# Sequence changes in a minibinder against an XRE family regulator

The target is an XRE family transcriptional regulator from Achromobacter, or perhaps one domain of it. Proteins of this family typically bind DNA through a helix-turn-helix fold.

Target sequence: MQFNSEIFFAAPREAPMEPMRFLEQSEIARCATYRQAVRLAWEQRQPHGMTMRTLAELCGMYPQHVSSYLHEDPLMPSGAPRLNLPADKISVFEAAVGNYAVSQYLIRLGHLTIMQEVIATQGRA

The binder is a small helical protein. Its site on the target is mostly helical, centred on the stretch from Y100 to Q122, with Y34, A87 to E94 and a few loop residues at the edges. Much of this surface is hydrophobic (L106, I107, L109, I114, M115, V118), but tyrosines, threonine T113 and acids such as E94 and E117 break it up.

Starting design: GSEESFEEYIDKNAEQYEILVEAFGLKNKEELIEFVAEQLEEAGVSPEKAKKFAEKFFEFLQKLRKAGNPREAFRAFAKEYPEEYLEILKKNQ

The two are predicted to dock like this:
Amino acid sequence: MQFNSEIFFAAPREAPMEPMRFLEQSEIARCATYRQAVRLAWEQRQPHGMTMRTLAELCGMYPQHVSSYLHEDPLMPSGAPRLNLPADKISVFEAAVGNYAVSQYLIRLGHLTIMQEVIATQGRA
Amino acid sequence: GSEESFEEYIDKNAEQYEILVEAFGLKNKEELIEFVAEQLEEAGVSPEKAKKFAEKFFEFLQKLRKAGNPREAFRAFAKEYPEEYLEILKKNQ
């Protein structure tokens, strides 16, 4: 595997060809984990034919780290955790794939957590 | 239904709350509020209510950042969460 000089390219310029998409809430709701949300964002990427190599170049990431972020198994065969997409890369990753699935998942997680406590408190009458 | 305790729910998601706090702490206030409001509008919330509740969510995230313990911050904030906002969340689950 070779890195191209494209790793120095900026994230998508000031006006991408397609508007960024919010994915349907029902798709976001199927994500049980951050990893699943990252994988959903990738599966829904535009252009659809984008390769992991291109993603790595657009986001300034190593291809082996991209492979880890997108792997469906959160654990290595050894049982050690695989690397997750770092929080400071979420914005450039979403810009590269053209959708907000990771951010939508995280906001939903925050809202659901608040609801979980409220519902539990109301259920203790 | 399965009745997972609030503590169990928080503990299962602990690493993800750290990501949430870090990711949205990297955005400026106006960016974050606009993004959250757009998500709420996409879920069917009126623009006026979406902005109001995005501002509440921003305030909540600031408290999470300051607390240093996201789990306790979520619990404390949930007890003071406005009923009006909760109705919107229930409609958009």

In this design, helix 1 lies along much of the site, and residues from the other helices add further contacts. All structures and outcomes below are a prediction model's view of the interface, not laboratory results, and whether any design really binds is unknown. Each mutant is compared with the working design, the best one so far.

## 1. Positions 16, 22 and 26

The mutant combines Q to L at position 16 and E to D at position 22, both in helix 1, with L to V at position 26 in the loop that follows. It is a far poorer predicted binder, and the starting design remains the working design. There, Q16 packs against target residues T33, Y34, Y105 and L109, and hydrogen-bonds to Y105 and to the backbone of Y34. E22 touches A87 and L26 touches D88. The mutant's pose is too uncertain to read new contacts. Leucine's side chain cannot form hydrogen bonds, a likely handicap at position 16, but the three changes are not separated.

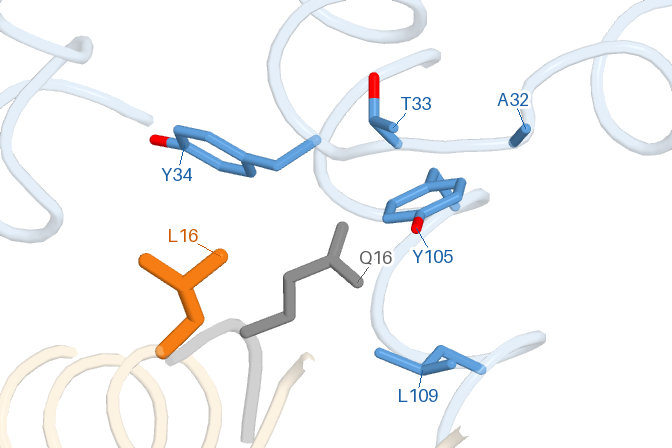
Q to L at binder position 16, laid onto the earlier design's pose, with the old side chain in gray, the new one in orange and target residues A32, T33, Y34, Y105 and L109 in blue. Each close-up shows one of several predicted models, with close polar atoms joined by dashes; the text follows the consensus of the predictions, so the two can differ.

## 2. Positions 16 and 36

This mutant carries Q to R at position 16 and V to T at position 36 in helix 2. The pair is predicted to be severely damaging, so the working design stays as it is. Q16 has the polar contacts with Y34 and Y105 described above, while V36 packs on target residue I107. Again the model settles on no reliable pose. Arginine's size and positive charge may suit the surroundings of Y34 and Y105 poorly, though the change at 36 could contribute.

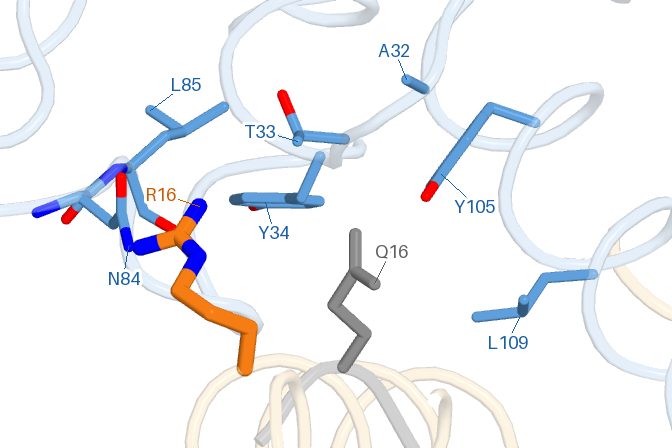
Q to R at binder position 16, laid onto the earlier design's pose, near target residues T33, Y34, N84, Y105 and L109.

## 3. Positions 6 and 78

Here F becomes H at position 6, near the start of helix 1, and A becomes W at position 78 in helix 4. The modelled interface deteriorates greatly, and neither change is kept. Before, F6 packs on target residues Q116 and E117, and A78 also rests on E117. The mutant's placement is too doubtful to show what replaces these contacts. Tryptophan is much bulkier than alanine and may not fit at 78, but the model does not separate its effect from that of H6.

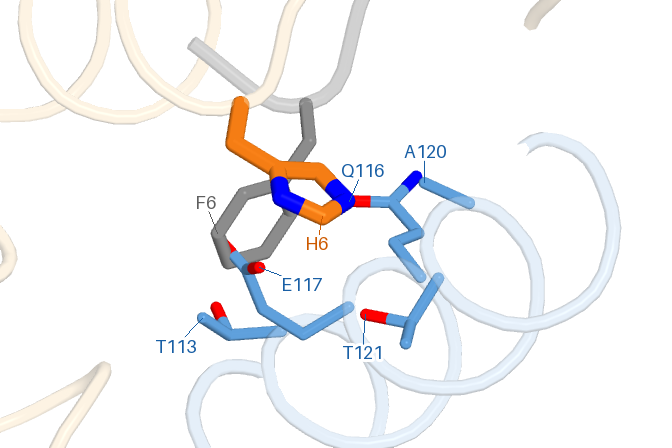
F to H at binder position 6, with target residues T113, Q116, E117, A120 and T121.

## 4. Positions 16 and 38

The changes are Q to D at position 16 and E to H at position 38 in helix 2. The mutant is a better predicted binder and becomes the working design, carrying both changes forward. D16 keeps the hydrogen bonds to Y105 and to the backbone of Y34, while giving up Q16's packing on T33 and L109. H38 still packs on target residue F22, as E38 did. Elsewhere, binder K27 gains a hydrogen bond to S91. A short acidic side chain seems able to meet the polar demands around position 16, but the gain belongs to the pair.

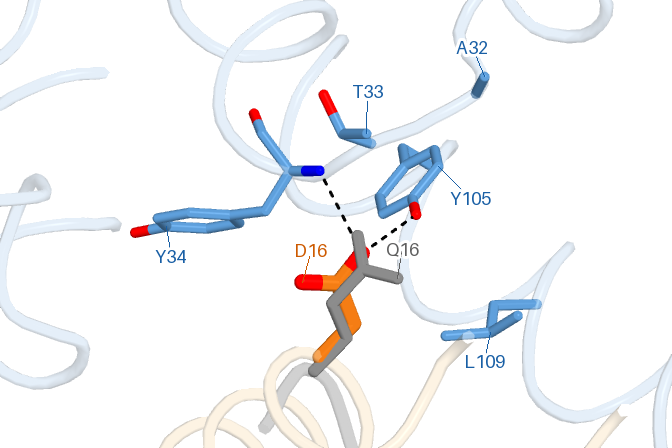
Q to D at binder position 16, with target residues A32, T33, Y34, Y105 and L109.

## 5. Positions 57 and 75

The mutant has F to S at position 57 in helix 3 and R to I at position 75 in helix 4. Predicted affinity is much lower, and the working design is unchanged. F57 packs on target residues I107, G110, H111 and I114; S57 retains only a marginal contact with H111. R75 sits against E117, whereas I75 holds no lasting contact. Serine is small and polar, so it probably cannot replace phenylalanine on this hydrophobic patch, though the loss at 75 may also matter.

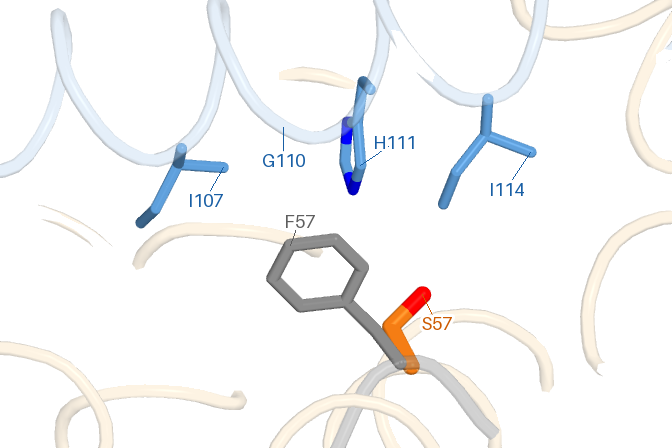
F to S at binder position 57, with target residues I107, G110, H111 and I114.

## 6. Positions 34, 35 and 89

Three changes are made together: E to R at position 34 and F to I at position 35, both in helix 2, and L to I at position 89 in helix 5. The modelled interaction gets stronger, and all three enter the working design. R34 gains a hydrogen bond to target residue Y100. I35 keeps F22, Y100 and I107 but leaves S103 and Q104. I89 trades H111 for I119 while holding M115. Binder K27 also forms a salt bridge with E94. Isoleucine preserves hydrophobic contact at both 35 and 89, which may help, but no single change can be credited.

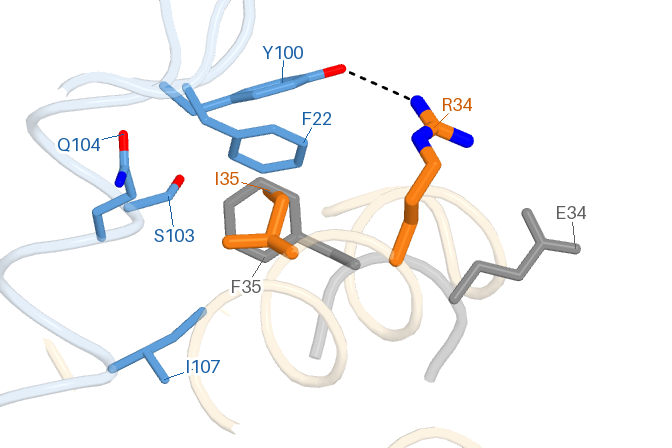
E to R at binder position 34 and F to I at position 35, with target residues F22, Y100, S103, Q104 and I107.

## 7. Positions 16, 24 and 41

This mutant takes D to E at position 16, F to V at position 24 in helix 1, and E to I at position 41 in helix 2. It is predicted to be tolerated, with no clear gain, so the changes are not adopted. E16 keeps both hydrogen bonds of D16 and adds packing on T33, as might be expected from an acid of the same charge. V24 loses F24's contacts with target residues S103, L106 and I107, and position 41 has no steady contact either way. The contacts do not show why the loss at 24 costs so little.

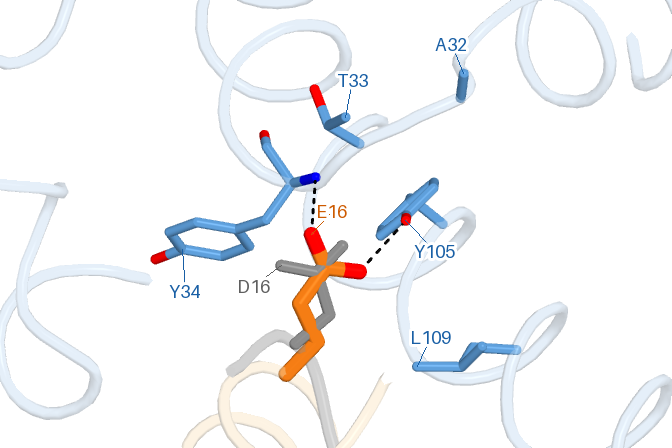
D to E at binder position 16, with target residues A32, T33, Y34, Y105 and L109.

## 8. Positions 17, 31 and 86

The changes are Y to L at position 17 in helix 1, E to V at position 31 in helix 2, and L to A at position 86 in helix 5. Predicted affinity is essentially unchanged, and the working design stays. L17 still packs on target residues L109 and T113 but loses the hydrogen bond to T113. V31 keeps its packing on Y100 without the hydrogen bond, and A86 loses V118. K27 also lets go of S91 and E94. Leucine's hydrophobic side chain may be enough at 17, with new contacts from L20 and I35 possibly offsetting other losses.

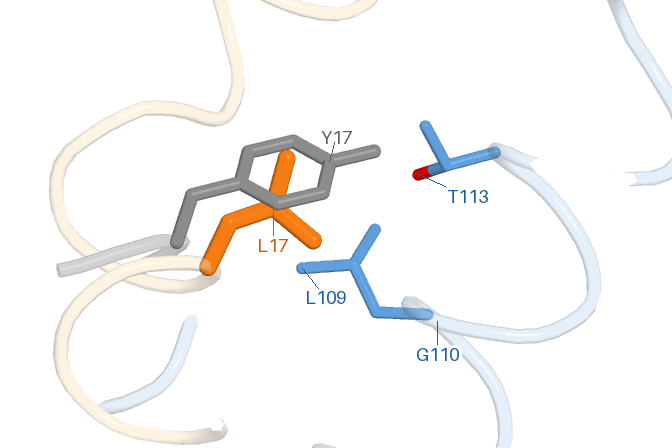
Y to L at binder position 17, with target residues L109, G110 and T113.

## 9. Positions 6, 40 and 60

F to H at position 6 returns, now with L to F at position 40 in helix 2 and F to Y at position 60 in helix 3. The mutant is a poorer predicted binder and is set aside. F6 packs on target residues T113 and E117, but H6 has no steady contact. F40 gains packing on H111, and Y60 stays on I114 as F60 did. Histidine is smaller and more polar than phenylalanine, a plausible reason for the empty spot at 6, although the decline belongs to all three changes.

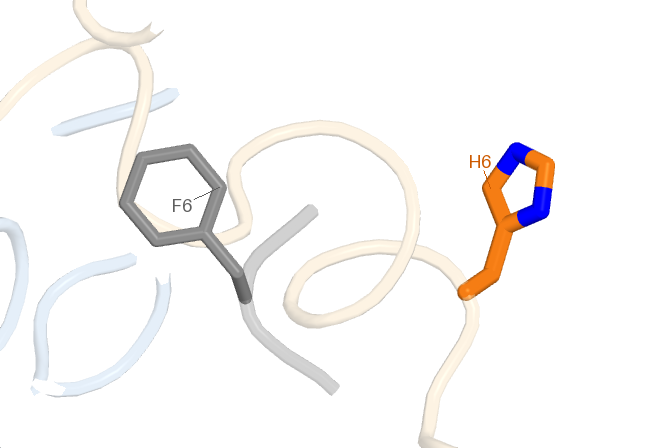
F to H at binder position 6, with the old binder laid onto the new pose and no target residue close enough to be drawn.

## 10. Positions 3, 22 and 78

This mutant joins E to L at position 3, in the loop before helix 1, with E to R at position 22 and A to V at position 78. The modelled interface deteriorates, and nothing is carried forward. Position 3 has no steady contact before or after, and R22 still packs on target residue A87. V78 keeps E117 and adds V118, while nearby F74 loses G110. Valine is bulkier than alanine and might crowd this area, but the contacts explain little of the result.

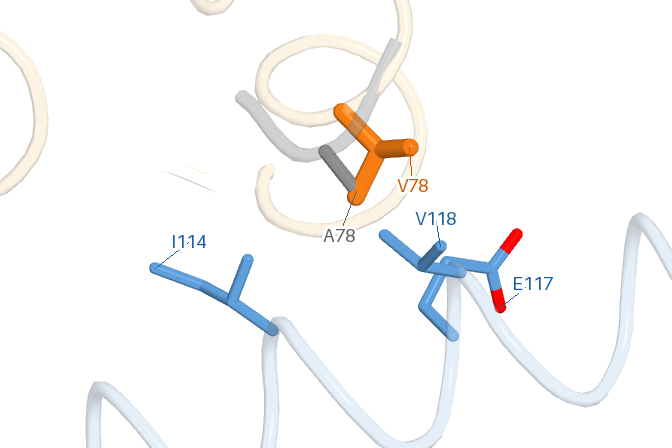
A to V at binder position 78, with target residues I114, E117 and V118.

## 11. Positions 19, 23 and 86

Here I becomes P at position 19 and A becomes I at position 23, both in helix 1, while L becomes I at position 86. The combination is predicted to be damaging, leaving the working design in place. P19 keeps target residues Y34 and L106 but loses A87. I23 gains firm packing on I90, S103 and L106, and I86 still meets V118. Away from these positions, binder Q39 loses its contacts with Q25 and Q104. Proline generally disrupts helices, which may outweigh the added packing.

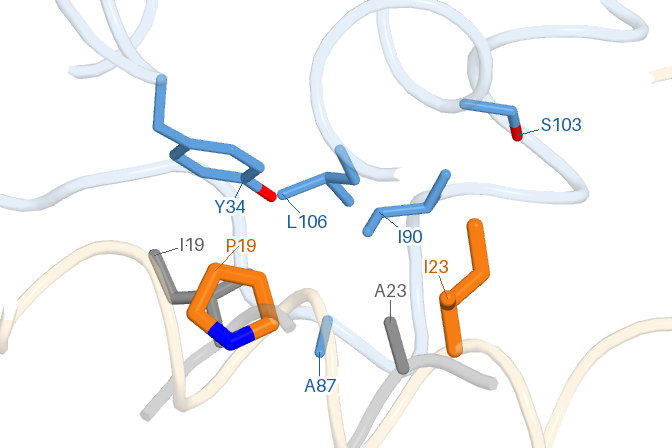
I to P at binder position 19 and A to I at position 23, with target residues Y34, A87, I90, S103 and L106.

## 12. Positions 24 and 38

The mutant pairs F to P at position 24 with H to Q at position 38. The model sees no meaningful difference in the interaction, and the working design is retained. P24 loses F24's packing on target residues S103, L106 and I107, as V24 did. Q38 still packs on F22. Glutamine, like histidine, is polar without being negatively charged, which may be why it can stand in at 38.

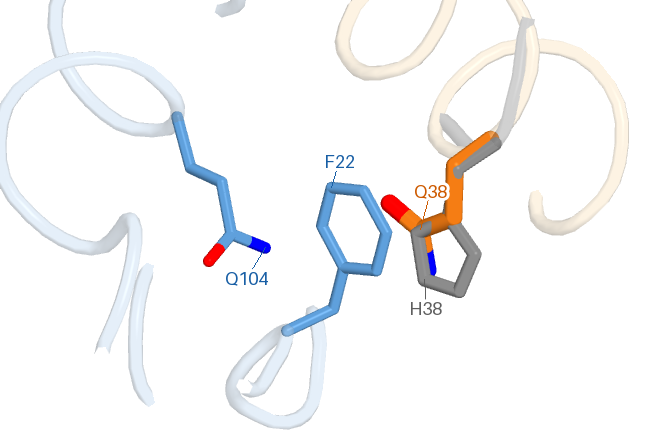
H to Q at binder position 38, with target residues F22 and Q104.

## 13. Positions 15, 31 and 40

The changes are E to I at position 15 in helix 1, E to H at position 31, and L to M at position 40. Together they are predicted to be tolerated, but they do not displace the working design. I15 loses E15's hydrogen bond to target residue N84. H31 stays packed on Y100 and exchanges its hydrogen bond there for ones to E94 and S103. M40 has no steady contact, and K27 again loses S91 and E94. The contacts do not explain why these losses leave the prediction level.

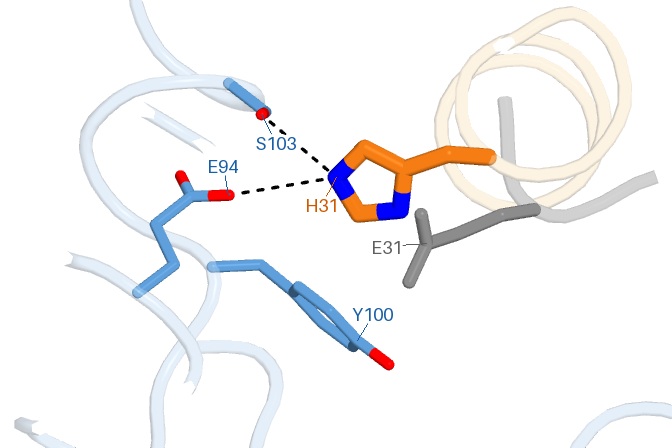
E to H at binder position 31, with target residues E94, Y100 and S103.

## 14. Positions 17 and 31

Y to L at position 17 is tried again, this time with E to P at position 31. Predicted affinity holds steady, and the working design keeps Y17 and E31. L17 once more packs on target residues L109 and T113 without the hydrogen bond to T113. P31 has no steady contact, so E31's hydrogen bond and packing on Y100 are gone. As before, leucine's hydrophobic bulk is probably sufficient at 17.

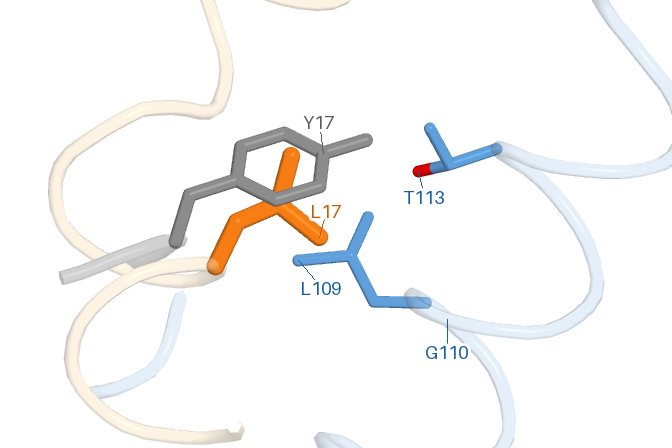
Y to L at binder position 17, with target residues L109, G110 and T113.

## 15. Positions 9 and 26

This mutant changes Y to F at position 9 in helix 1 and L to H at position 26 in the loop. The pair is predicted to be advantageous, and both changes join the working design. Y9 packs on target residues L109 and T113; F9 keeps these and adds L112 and Q116. H26 remains against D88, as L26 was. Without tyrosine's hydroxyl, phenylalanine is more hydrophobic, which plausibly suits the leucines here, though H26 may share in the gain.

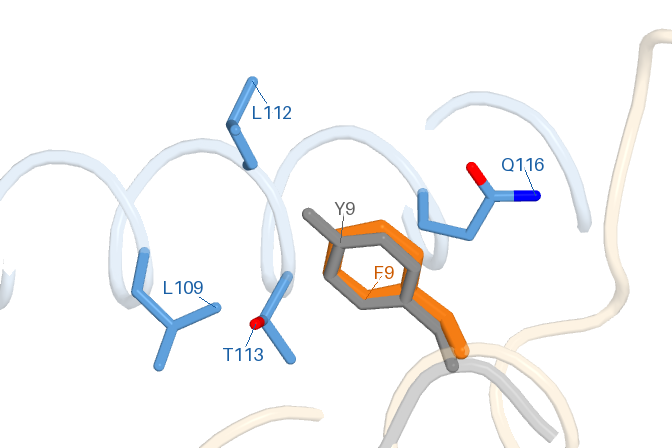
Y to F at binder position 9, with target residues L109, L112, T113 and Q116.

## 16. Positions 7, 36 and 82

E becomes N at position 7 in helix 1, V becomes S at position 36, and P becomes K at position 82 in helix 5. The mutant is a poorer predicted binder and is not adopted. Position 7 has no steady contact in either version. S36 still packs on target residue I107, and K82 turns a marginal contact with Q122 into a firmer one. Serine is smaller and more polar than valine, so it may be a weaker partner for I107, even with the contact still present.

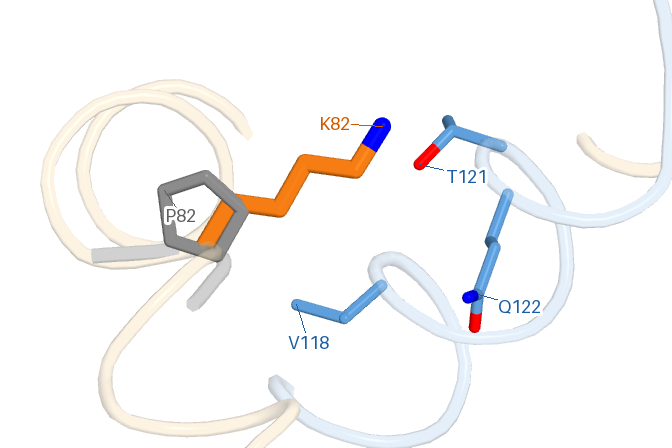
P to K at binder position 82, with target residues V118, T121 and Q122.

## 17. Positions 36 and 82

The same V to S at position 36 and P to K at position 82 are tested without the change at position 7. The modelled interaction still gets weaker, so the earlier decline does not depend on N7, and the working design stands. S36 again packs on I107, while K82 now hydrogen-bonds to the backbone of target residue T121. R34 also hydrogen-bonds to Y100, but F24 loses S103. The added polar contacts evidently do not compensate in the prediction, and which of the two changes does the harm remains open.

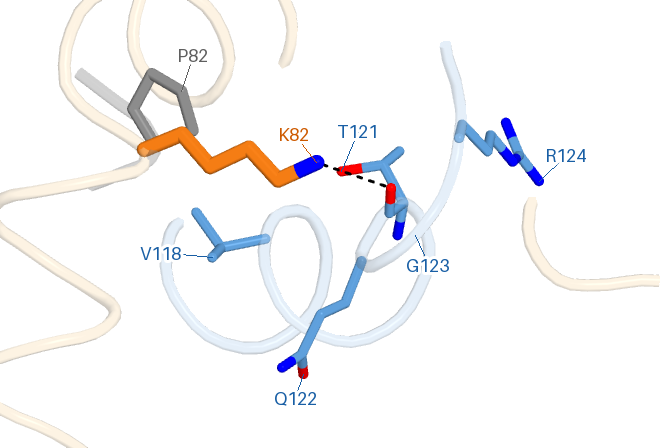
P to K at binder position 82, with target residues V118, T121, Q122, G123 and R124.

## 18. Positions 10, 27 and 86

The mutant brings together I to V at position 10 in helix 1, K to M at position 27 in the loop, and L to A at position 86. It is predicted to be damaging, and none of the changes is kept. V10 has only a marginal hold on target residue T113. M27 loses K27's hydrogen bond to S91 and salt bridge with E94, and A86 weakens the packing on V118 and Q122. Methionine is uncharged and cannot replace the salt bridge, but K27 also loses it in tolerated mutants, so that alone is not a full explanation.

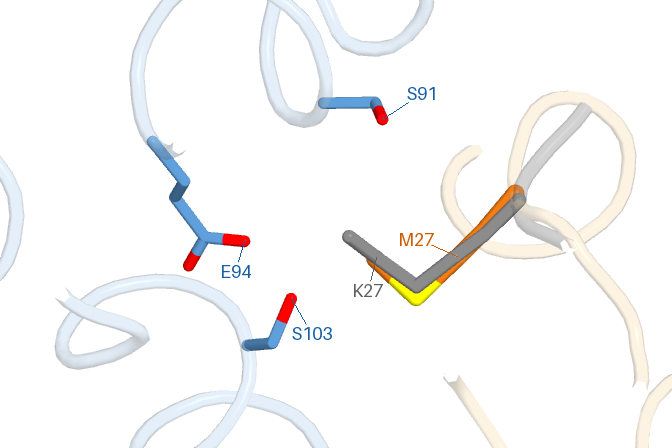
K to M at binder position 27, with target residues S91, E94 and S103.

## The best design

The best design is the mutant with F9 and H26, built on the earlier gains. Relative to the start it carries F9, D16, H26, R34, I35, H38 and I89, and it is a far better predicted binder with a confidently modelled interface.

Final sequence: GSEESFEEFIDKNAEDYEILVEAFGHKNKEELIRIVAHQLEEAGVSPEKAKKFAEKFFEFLQKLRKAGNPREAFRAFAKEYPEEYLEIIKKNQ

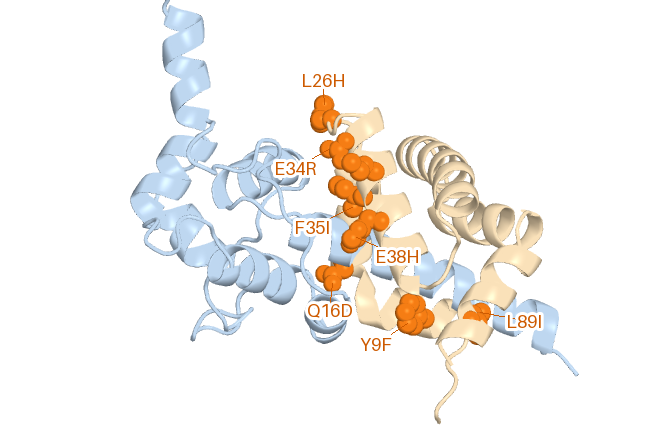
The whole final complex, with the target in pale blue, the binder in pale orange and the side chains that differ from the start as orange spheres.

## What this target wants from a binder

The predictions favor a hydrophobic face on helix 1. An aromatic residue at 6 looks useful, since histidine accompanies a decline both times, and phenylalanine at 9 suits L109 and L112. Position 17 accepts tyrosine or leucine. At 16, an acid that can hydrogen-bond to Y105 and the backbone of Y34 is favored; leucine and arginine are best avoided, though each was tested alongside other changes.

Elsewhere, the predictions favor isoleucine at 35 and 89, phenylalanine at 57 and valine at 36, all against hydrophobic parts of the target. Position 38, beside F22, accepts histidine or glutamine. Small alanine is the safer choice at 78, where both bulkier replacements come with losses. Keeping K27 near E94 is sensible but not proven essential, and positions 24 and 31 tolerate change despite their contacts.

What to avoid is a small polar residue on the hydrophobic patch, as with serine at 57, and probably proline at 19. One feature of the final design also deserves attention: binder E42 lies close to target E24, and like charges repel. Because most changes were tested in groups, these preferences are guides for further designs rather than settled rules.